# Substitutions in an antibody Fv directed at an ArsR-type helix-turn-helix protein

The surface covered by this antibody Fv is a glutamate-rich face of a bacterial HTH ArsR-type domain-containing protein. Two helices and their connecting loop present acidic side chains around a nonpolar patch, and a neighbouring β-hairpin adds leucine, tyrosine and basic residues.

Target sequence: MPEEIMLPKTPESYQERAKVMKAMAHPSRLMIVDALEQGEHCVCELTELVGYDISTVSKHLSVLRAAGIVEDQRRGKLVYYRLKVPCVLNFFHCVESVLRARG

Starting design: VH: EVQLVESGGGLVQPGRSLRLSCTASGFTSSFTRLSWVRQAPGKGLEWVAEILIYKDITHTEYAESVKGRFTISRDDSKSIVYLQMNSLRTEDTALYYCTRERPPSPGSPPGIHRKIDVWGKGTTVTVSS VL: DIQMTQSPSSVSASVGDRVTITCRASQSISKSLNWYQQKPGKAPKLLIYAASNLQSGVPSRFSGSGSGTDFTLTISSLQPEDFASYFCQQSRTSPLTFGGGTKVEME

Predicted structure:
């Protein structure tokens, strides 16, 4: 079994954890992360998914990238994105459970 | 209604070339993905090539069976997509469909769901001695 | 390439029958699977995308299920217009490979 590395539980650690959570705290960013479970996608597909202009979507992708949730790769003239840490999708399952328990 | 019309099929000898055309109407998005799908007589469907058009950028991909021999391209001024088929072989004999995928959208269900929702009538290519 | 194995290759059925067609992927494709209907001499028509979503205008007697590698198309009560060939297609990664097809024909 792979050994897990645990982060220390300091005030600074909780600030970093909050940054990751804040990076996903937007409907467009949640849609992007969800879509990337299906595989890597170009910025053009993600822009059409979200339905805003490319500059707005690029800002969302920058927020996710800075938090370490996604990474990009250029392929010719296109930029592709993928989940850097796929286990983030387990958080979505928990969120859905919370939503169901509210109902 | 989006429509796709193919042309350029015919009978050719092995080793020769043909160019297929697909004329498309109803493009209203900056994102367009068109593909060629072929069906050999009495056989199933085979994806051949695709072109993704995003504003001024194009990206192409090919099935391994045609890579190096076929080239997909676009004529922006005429809304035409071409499939240049070189070094044709008898196994390239098929009905060739031009197809389109709708762009992703925030609609229901949300997500990026690749699907072919528009098919042309097809154009027949026969490669035989 | 992801290979799609479709079964059965043909089904003899009568109007009103429940028809089930299966499709298996050589590796996980999550829910990235489409179903198409093709009548003789016609281009295919999309029925179901993303494993279980009905395309607009498709009758509710068609349904799809599955995730990962095993997928099913079900026609709950076969109608005369449903005698056709049916193809699955994985839509996760290029090349977007198709199954070999299932012909549903009148008994």
């Amino acid at each position: 079994m792979p050994e897990e590395i645990m982060l220390p539980k300091t005030p600074e650690s909780y600030q970093e954890r909050a940054k990751v959570m804040k990076a996903m705290a937007h409907p467009s960013r949640l849609m992007i992360v969800d879509a990337l479970e299906q595989g890597e996608h170009c910025v053009c597909e993600l822009t059409e998914l979200v339905g805003y202009d490319i500059s707005t979507v690029s800002k969302h992708l920058s927020v996710l990238r800075a938090a370490g949730i996604v990474e990009d790769q250029r392929r010719g003239k296109l930029v592709y994105y993928r989940l850097k840490v796929p286990c983030v999708l387990n958080f979505f399952h928990c969120v859905e459970s919370v939503l169901r328990a509210r109902g | 209604e989006v429509q796709l019309v193919e042309s350029g099929g015919g009978l050719v000898q092995p080793g020769r070339s043909l160019r297929l055309s697909c004329t498309a109407s109803g493009f209203t998005s900056s994102f367009t993905r068109l593909s060629w799908v072929r069906q050999a007589p009495g056989k199933g469907l085979e994806w051949v090539a695709e072109i993704l058009i995003y504003k001024d950028i194009t990206h192409t991909e090919y099935a391994e069976s045609v890579k190096g021999r076929f080239t997909i391209s676009r004529d922006d001024s005429k809304s035409i997509v071409y499939l240049q088929m070189n070094s044709l072989r008898t196994e390239d004999t098929a009905l060739y469909y031009c197809t389109r995928e709708r762009p992703p959208s925030p609609g229901s269900p949300p997500g990026i769901h690749r699907k072919i929702d528009v098919w042309g009538k097809g154009t027949t290519v026969t490669v035989s001695s | 390439d992801i290979q799609m194995t479709q079964s059965p290759s043909s089904v003899s059925a009568s109007v009103g029958d429940r028809v089930t067609i299966t499709c298996r992927a050589s590796q996980s494709i999550s829910k990235s699977l489409n179903w198409y209907q093709q009548k003789p001499g016609k281009a295919p028509k999309l029925l179901i995308y993303a494993a279980s979503n009905l395309q607009s205008g498709v009758p509710s007697r068609f349904s799809g299920s599955g995730s990962g590698t095993d997928f099913t198309l079900t026609i709950s009560s076969l109608q005369p217009e449903d005698f056709a060939s049916y193809f699955c297609q994985q839509s996760r990664t290029s090349p977007l490979t198709f199954g070999g097809g299932t012909k549903v024909e009148m008994e």

All structures here are modelled, and every statement about binding is a prediction drawn from them, not a measurement. Residues are numbered sequentially along each chain, without an antibody numbering scheme.

In the starting design, heavy-chain R33 forms a salt bridge with target E45, which heavy-chain F31, P104 and I112 also contact. CDR-H2 reaches target C44, K77 and L78, while CDR-L3 meets target E37 and Q38. Each variant is built on and compared with the best design so far, called the template.

## 1. Light-chain R92F

Light-chain R92F, compared with the template, is predicted to roughly preserve affinity for the target. The CDR-L3 arginine rests against target Q38 and hydrogen-bonds to the backbone of E37 and Q38. Phenylalanine gives up those bonds but covers both Q38 and G39. Elsewhere, light-chain T93 gains a hydrogen bond to target E40, and heavy-chain P104 loses contact with target L49. The gains and losses appear to cancel, and the starting design remains the template.

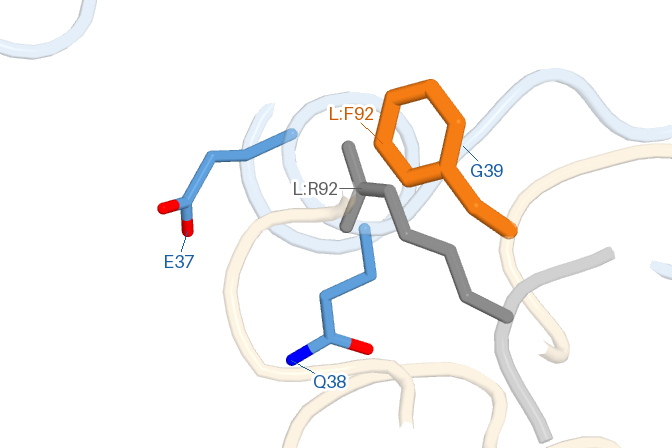
Light-chain R92F beside target E37, Q38 and G39, with the old side chain gray, the new one orange and target residues blue. Here and below, any dashes link polar atoms that lie close in one sampled model; the text counts only contacts that most of the models share.

## 2. Heavy-chain S105V and H113G, light-chain R92F

The model indicates that heavy-chain S105V and H113G with light-chain R92F strengthen the interface. Both CDR-H3 positions stay peripheral, with 105 grazing target E48 and L49, and 113 grazing Q38. Light-chain F92 again trades the arginine's bonds for packing against target Q38 and G39, and now also forms a backbone hydrogen bond with E40.

Heavy-chain R33 and Y54 gain hydrogen bonds to target Y80 and E48, respectively, and heavy-chain L52 meets target L78. Heavy-chain F31, I57 and P106 lose their respective contacts with target E48, K77 and L49. Since R92F alone is about neutral, the CDR-H3 changes probably contribute, perhaps by letting the loop settle differently, but their effects cannot be separated. All three substitutions enter the template.

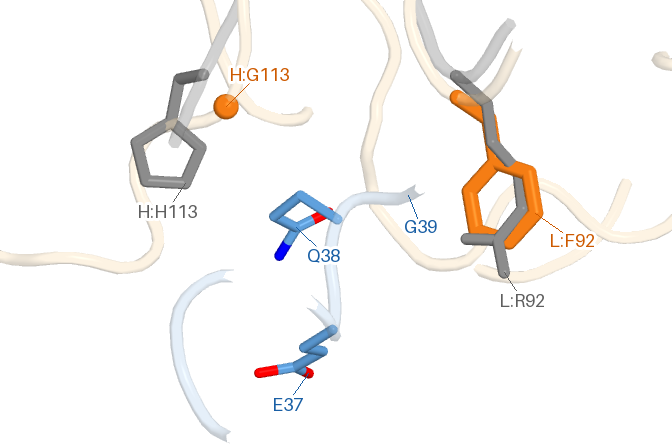
Light-chain R92F and heavy-chain H113G near target E37, Q38 and G39, with the old binder laid onto the new pose.

## 3. Light-chain S94N

Grafting light-chain S94N onto the template is expected to improve its grip on the target. Serine and asparagine make the same backbone hydrogen bond to target E40, so the direct contacts do not explain the gain. A close approach between heavy-chain E101 and target E45 disappears, which may relieve repulsion between the two acids. N94 is carried forward.

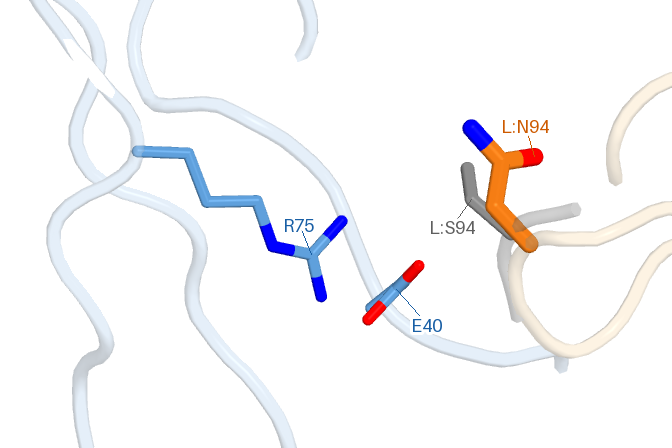
Light-chain S94N with target E40 and R75.

## 4. Light-chain S30K

The model suggests that light-chain S30K hinders recognition of the target. The CDR-L1 serine sits against target E37 and hydrogen-bonds to both its backbone and side chain. Lysine only brushes target E37, Q38 and P86, and forms no salt bridge despite its complementary charge. The serine's contacts seem to be lost without replacement, and the template is unchanged.

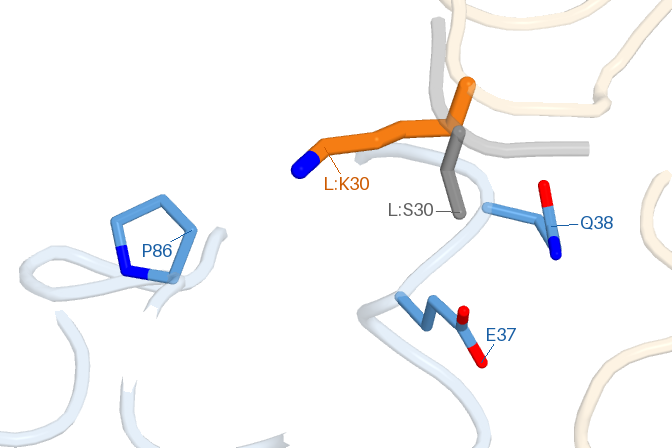
Light-chain S30K with target E37, Q38 and P86.

## 5. Heavy-chain Y54L

Heavy-chain Y54L is predicted to reduce affinity sharply relative to the template. The CDR-H2 tyrosine lies against target C44 and E48 and hydrogen-bonds to E48. The variant cannot be placed reliably on the target, so its contacts are unknown. Leucine lacks both the flat ring and the hydroxyl, either of which may matter here. Y54 stays.

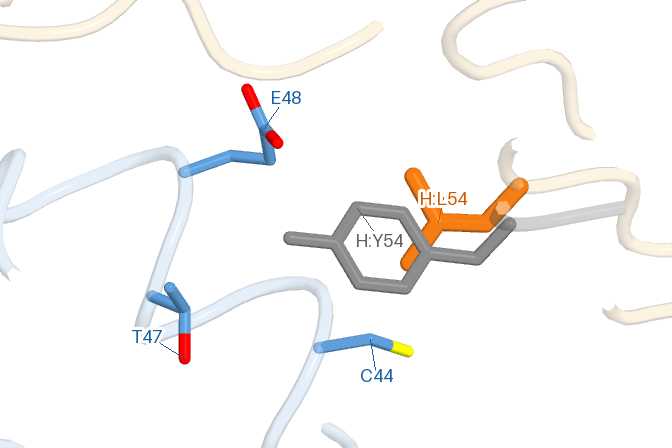
Heavy-chain Y54L with target C44, T47 and E48.

## 6. Heavy-chain E50M

In the model, heavy-chain E50M greatly weakens the interface. The glutamate makes only glancing contact with target Y80, and the variant has no dependable pose, so target contacts do not account for the loss. One possibility is that the carboxylate helps position nearby antibody side chains, such as heavy-chain R33. The template keeps E50.

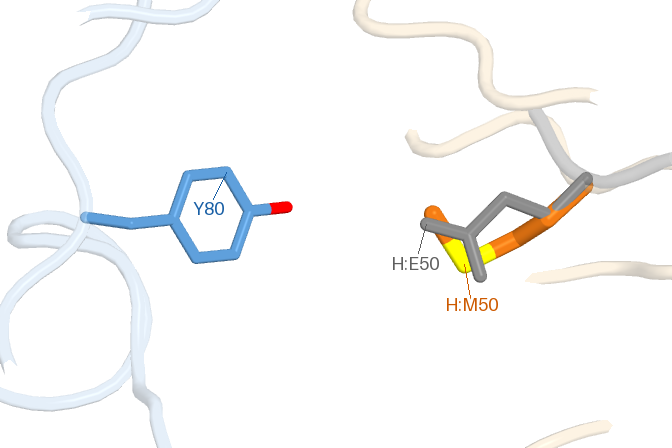
Heavy-chain E50M near target Y80, with the variant laid onto the template's pose.

## 7. Heavy-chain V105I and P106V, light-chain F92S

Adding heavy-chain V105I and P106V and light-chain F92S to the template is expected to loosen its grip severely. Beforehand, heavy-chain V105 skims target E48 and L49, heavy-chain P106 rests on E48, and light-chain F92 lies along target Q38 to E40. No convincing complex emerges for the variant. Removing proline could relax CDR-H3, and serine cannot cover the surface that phenylalanine does, but neither effect is isolated. None of the three is kept.

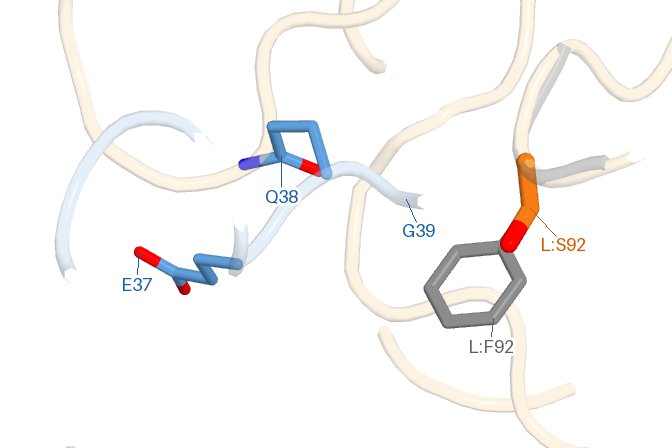
Light-chain F92S near target E37, Q38 and G39, with the variant laid onto the template's pose.

## 8. Light-chain S30L

Modelling suggests that light-chain S30L enhances recognition of the target. Leucine forfeits the serine's hydrogen bonds but keeps its packing against target E37 and extends to P86. Lysine loses the same bonds without packing well, so a snug nonpolar contact is the likely difference.

CDR-H3 contacts also change. Heavy-chain G107 gains a backbone hydrogen bond with target L49, and heavy-chain P109 settles against target M31 and D34. Heavy-chain F31, P104 and P106 lose contact with target C44, L49 and E48, respectively. L30 joins the template.

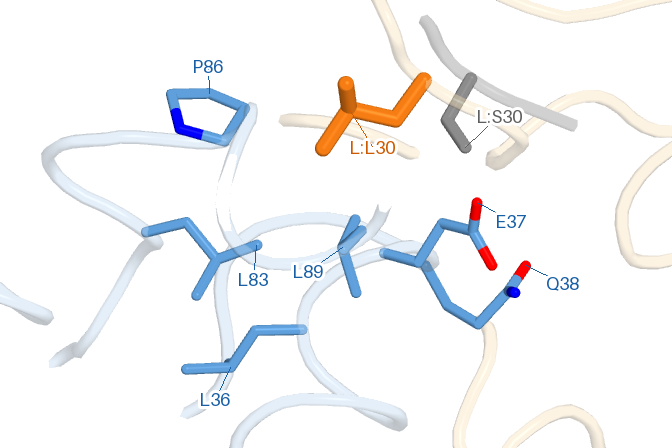
Light-chain S30L with target L36, E37, Q38, L83, P86 and L89.

## 9. Heavy-chain Y54S and G107P, light-chain I29L

Heavy-chain Y54S and G107P with light-chain I29L are predicted to lower affinity far below the template's. Serine loses the tyrosine's hold on target E48 and scarcely reaches C44. Proline, which has no amide hydrogen and a restricted backbone, loses the glycine's bond with target L49. Light-chain residue 29 remains marginal to target E37.

Heavy-chain P109 also leaves target M31, D34 and A35, although heavy-chain F31 regains target E48. Either heavy-chain substitution could plausibly explain the decline, and the template stands.

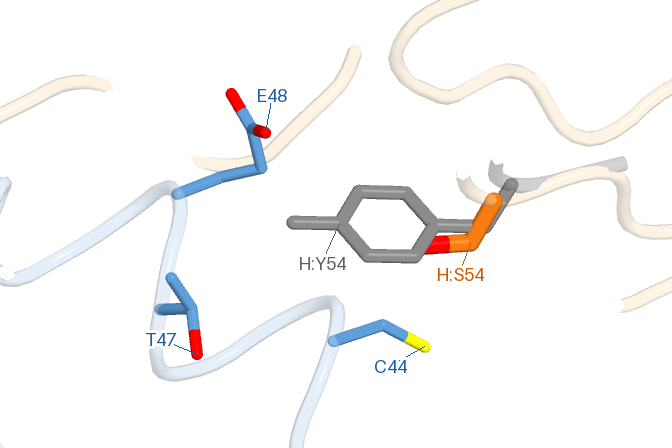
Heavy-chain Y54S with target C44, T47 and E48.

## 10. Heavy-chain L52V and H59W, light-chain S32T

According to the model, heavy-chain L52V and H59W with light-chain S32T weaken the interface drastically. In the template, heavy-chain L52 and H59 both contact target L78 on the hairpin, and H59 also lies against target R75 and hydrogen-bonds to its backbone. Light-chain S32 touches target Q38. The variant's placement is uncertain. Valine may be too short or tryptophan too bulky, but the loss cannot be assigned to one substitution. All three are set aside.

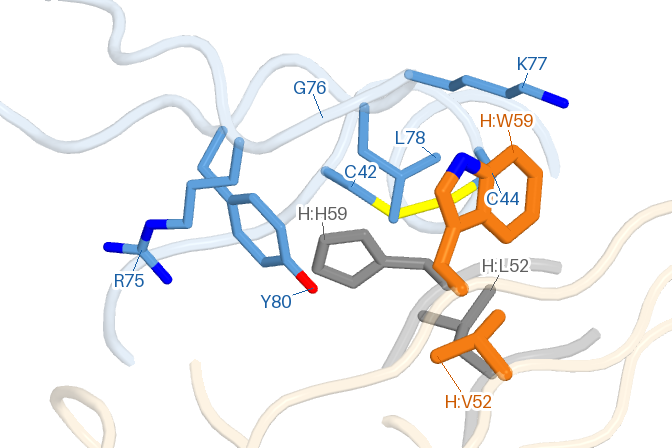
Heavy-chain H59W and L52V near target C42, C44, R75 to L78 and Y80, with the variant laid onto the template's pose.

## 11. Light-chain K31Y

Placing light-chain K31Y in the template loosens its predicted grip on the target. Both residues lie against target E37 and share a backbone hydrogen bond with it, and light-chain S32 even gains bonds to the backbone of target Q38 and G39. These contacts do not explain the decline, though losing a positive charge beside an acidic surface might. K31 is retained.

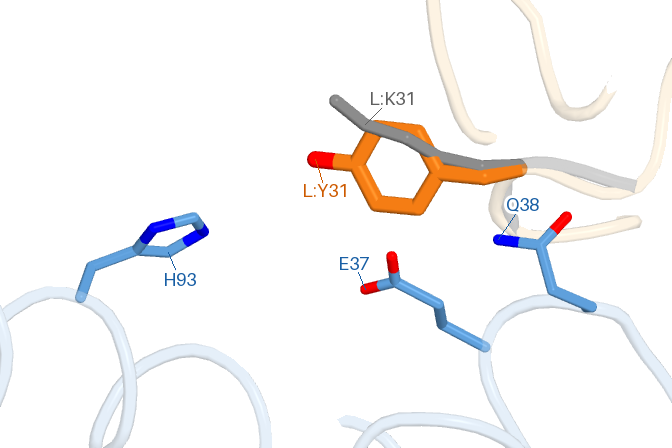
Light-chain K31Y with target E37, Q38 and H93.

## 12. Heavy-chain L52Y

The model suggests that heavy-chain L52Y strongly hinders recognition. Leucine makes a nonpolar contact with target L78, whereas the tyrosine variant yields no trustworthy arrangement. A larger ring with a polar tip may not fit beside the hairpin. The template keeps L52.

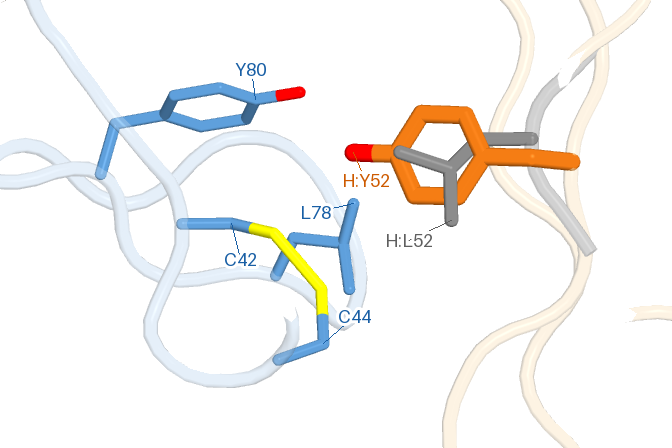
Heavy-chain L52Y near target C42, C44, L78 and Y80, with the variant laid onto the template's pose.

## 13. Heavy-chain G107D and I112V, light-chain T93R

Compared with the template, heavy-chain G107D and I112V with light-chain T93R are predicted to reduce affinity greatly. The isoleucine nestles among target A35, Q38, H41, E45, L46 and L49, while the shorter valine merely grazes Q38 and L49. Aspartate loses the glycine's backbone bond with target L49, and heavy-chain P109 leaves target M31, D34 and A35.

Light-chain R93 still touches target E40, but lacks the threonine's hydrogen bond and brings positive charge near target R82. Light-chain S32 gains a bond to the backbone of target Q38. Poorer packing and charge repulsion may both contribute, and no substitution is adopted.

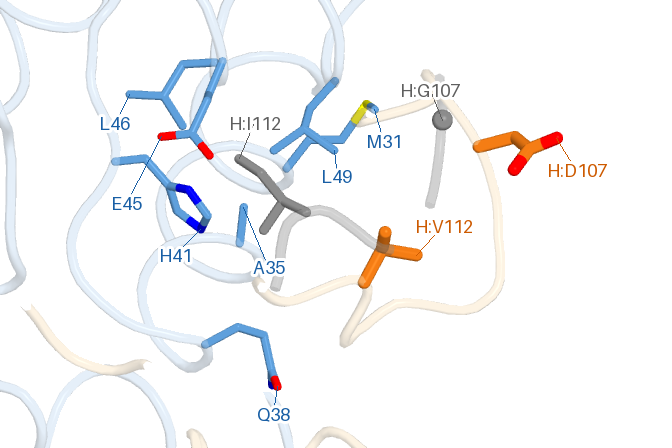
Heavy-chain I112V and G107D with target M31, A35, Q38, H41, E45, L46 and L49.

## 14. Heavy-chain F31A and I112L, light-chain T93H

Heavy-chain F31A and I112L with light-chain T93H leave the modelled interface much weaker. The original residues supply, respectively, a ring against target E45, packing between the target's helices, and a hydrogen bond to target E40. With no reliable pose, the new contacts are unknown. Alanine removes the ring, leucine branches differently from isoleucine, and histidine changes the bonding geometry, so any could be responsible. The template is unchanged.

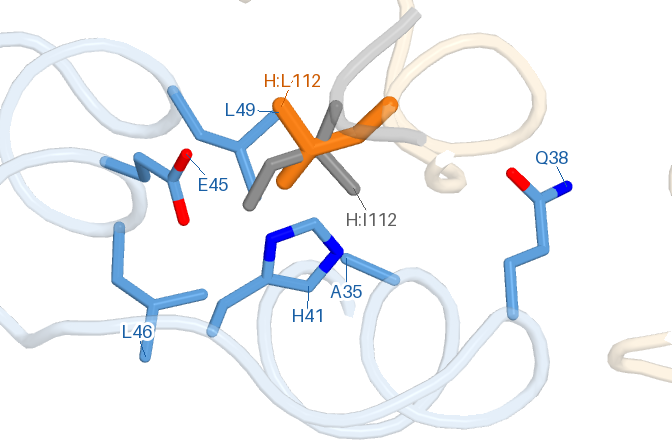
Heavy-chain I112L with target A35, Q38, H41, E45, L46 and L49.

## 15. Heavy-chain F31W

Grafting heavy-chain F31W onto the template is expected to loosen its grip greatly. Tryptophan keeps the CDR-H1 contact with target E45 and adds C44. Light-chain S32 gains hydrogen bonds to the backbone of target Q38 and G39, and light-chain T93 gains one to target R82. However, heavy-chain Y54 loses both its packing and its bond with target E48, and heavy-chain P109 loses target M31. The larger ring may displace contacts worth more than those it adds. F31 stays.

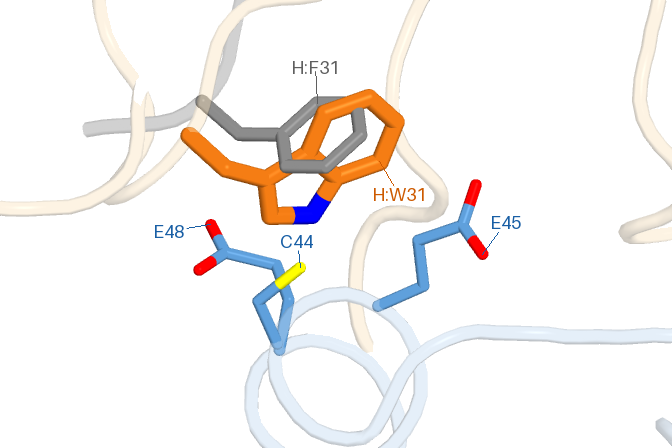
Heavy-chain F31W with target C44, E45 and E48.

## The resulting design

Variant 8 is the best design overall and is predicted to bind far better than the start. It carries heavy-chain S105V and H113G and light-chain S30L, R92F and S94N.

Final design: VH: EVQLVESGGGLVQPGRSLRLSCTASGFTSSFTRLSWVRQAPGKGLEWVAEILIYKDITHTEYAESVKGRFTISRDDSKSIVYLQMNSLRTEDTALYYCTRERPPVPGSPPGIGRKIDVWGKGTTVTVSS VL: DIQMTQSPSSVSASVGDRVTITCRASQSILKSLNWYQQKPGKAPKLLIYAASNLQSGVPSRFSGSGSGTDFTLTISSLQPEDFASYFCQQSFTNPLTFGGGTKVEME

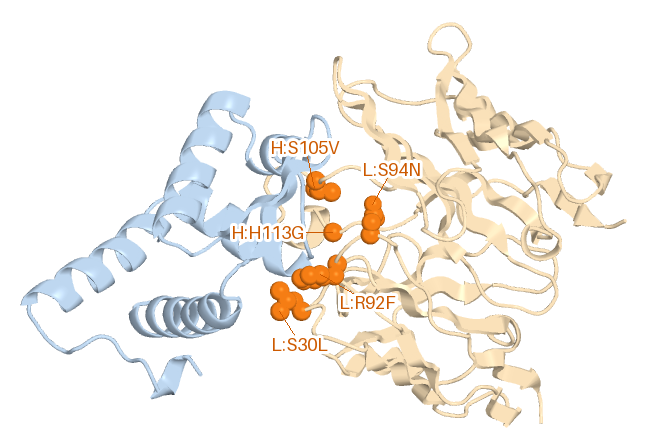
The whole final complex, with the target pale blue, the binder pale orange and side chains that differ from the start shown as orange spheres.

## What the target asks of a binder

Along the acidic helix, the predictions favor heavy-chain R33 paired with target E45, phenylalanine over tryptophan at heavy-chain 31, and a hydrogen-bonding tyrosine at heavy-chain 54 beside target E48. At the hairpin, they favor leucine over tyrosine at heavy-chain 52, while heavy-chain H59 and framework E61 engage target R75. Heavy-chain E50 is worth keeping despite its slight contact.

Between the helices, the favored design uses heavy-chain I112 and P109 for nonpolar packing and G107 for a backbone bond, although none is tested alone. On the light chain, the predictions prefer leucine at 30 against target E37 and P86, lysine at 31 and asparagine at 94, with F92 and T93 holding the target loop at G39 and E40.

The predictions discourage extra bulk at heavy-chain 31 and 52, and the loss of the tyrosine at heavy-chain 54. They also caution against adding positive charge merely because the target is acidic, since a side chain still has to fit the surface it faces.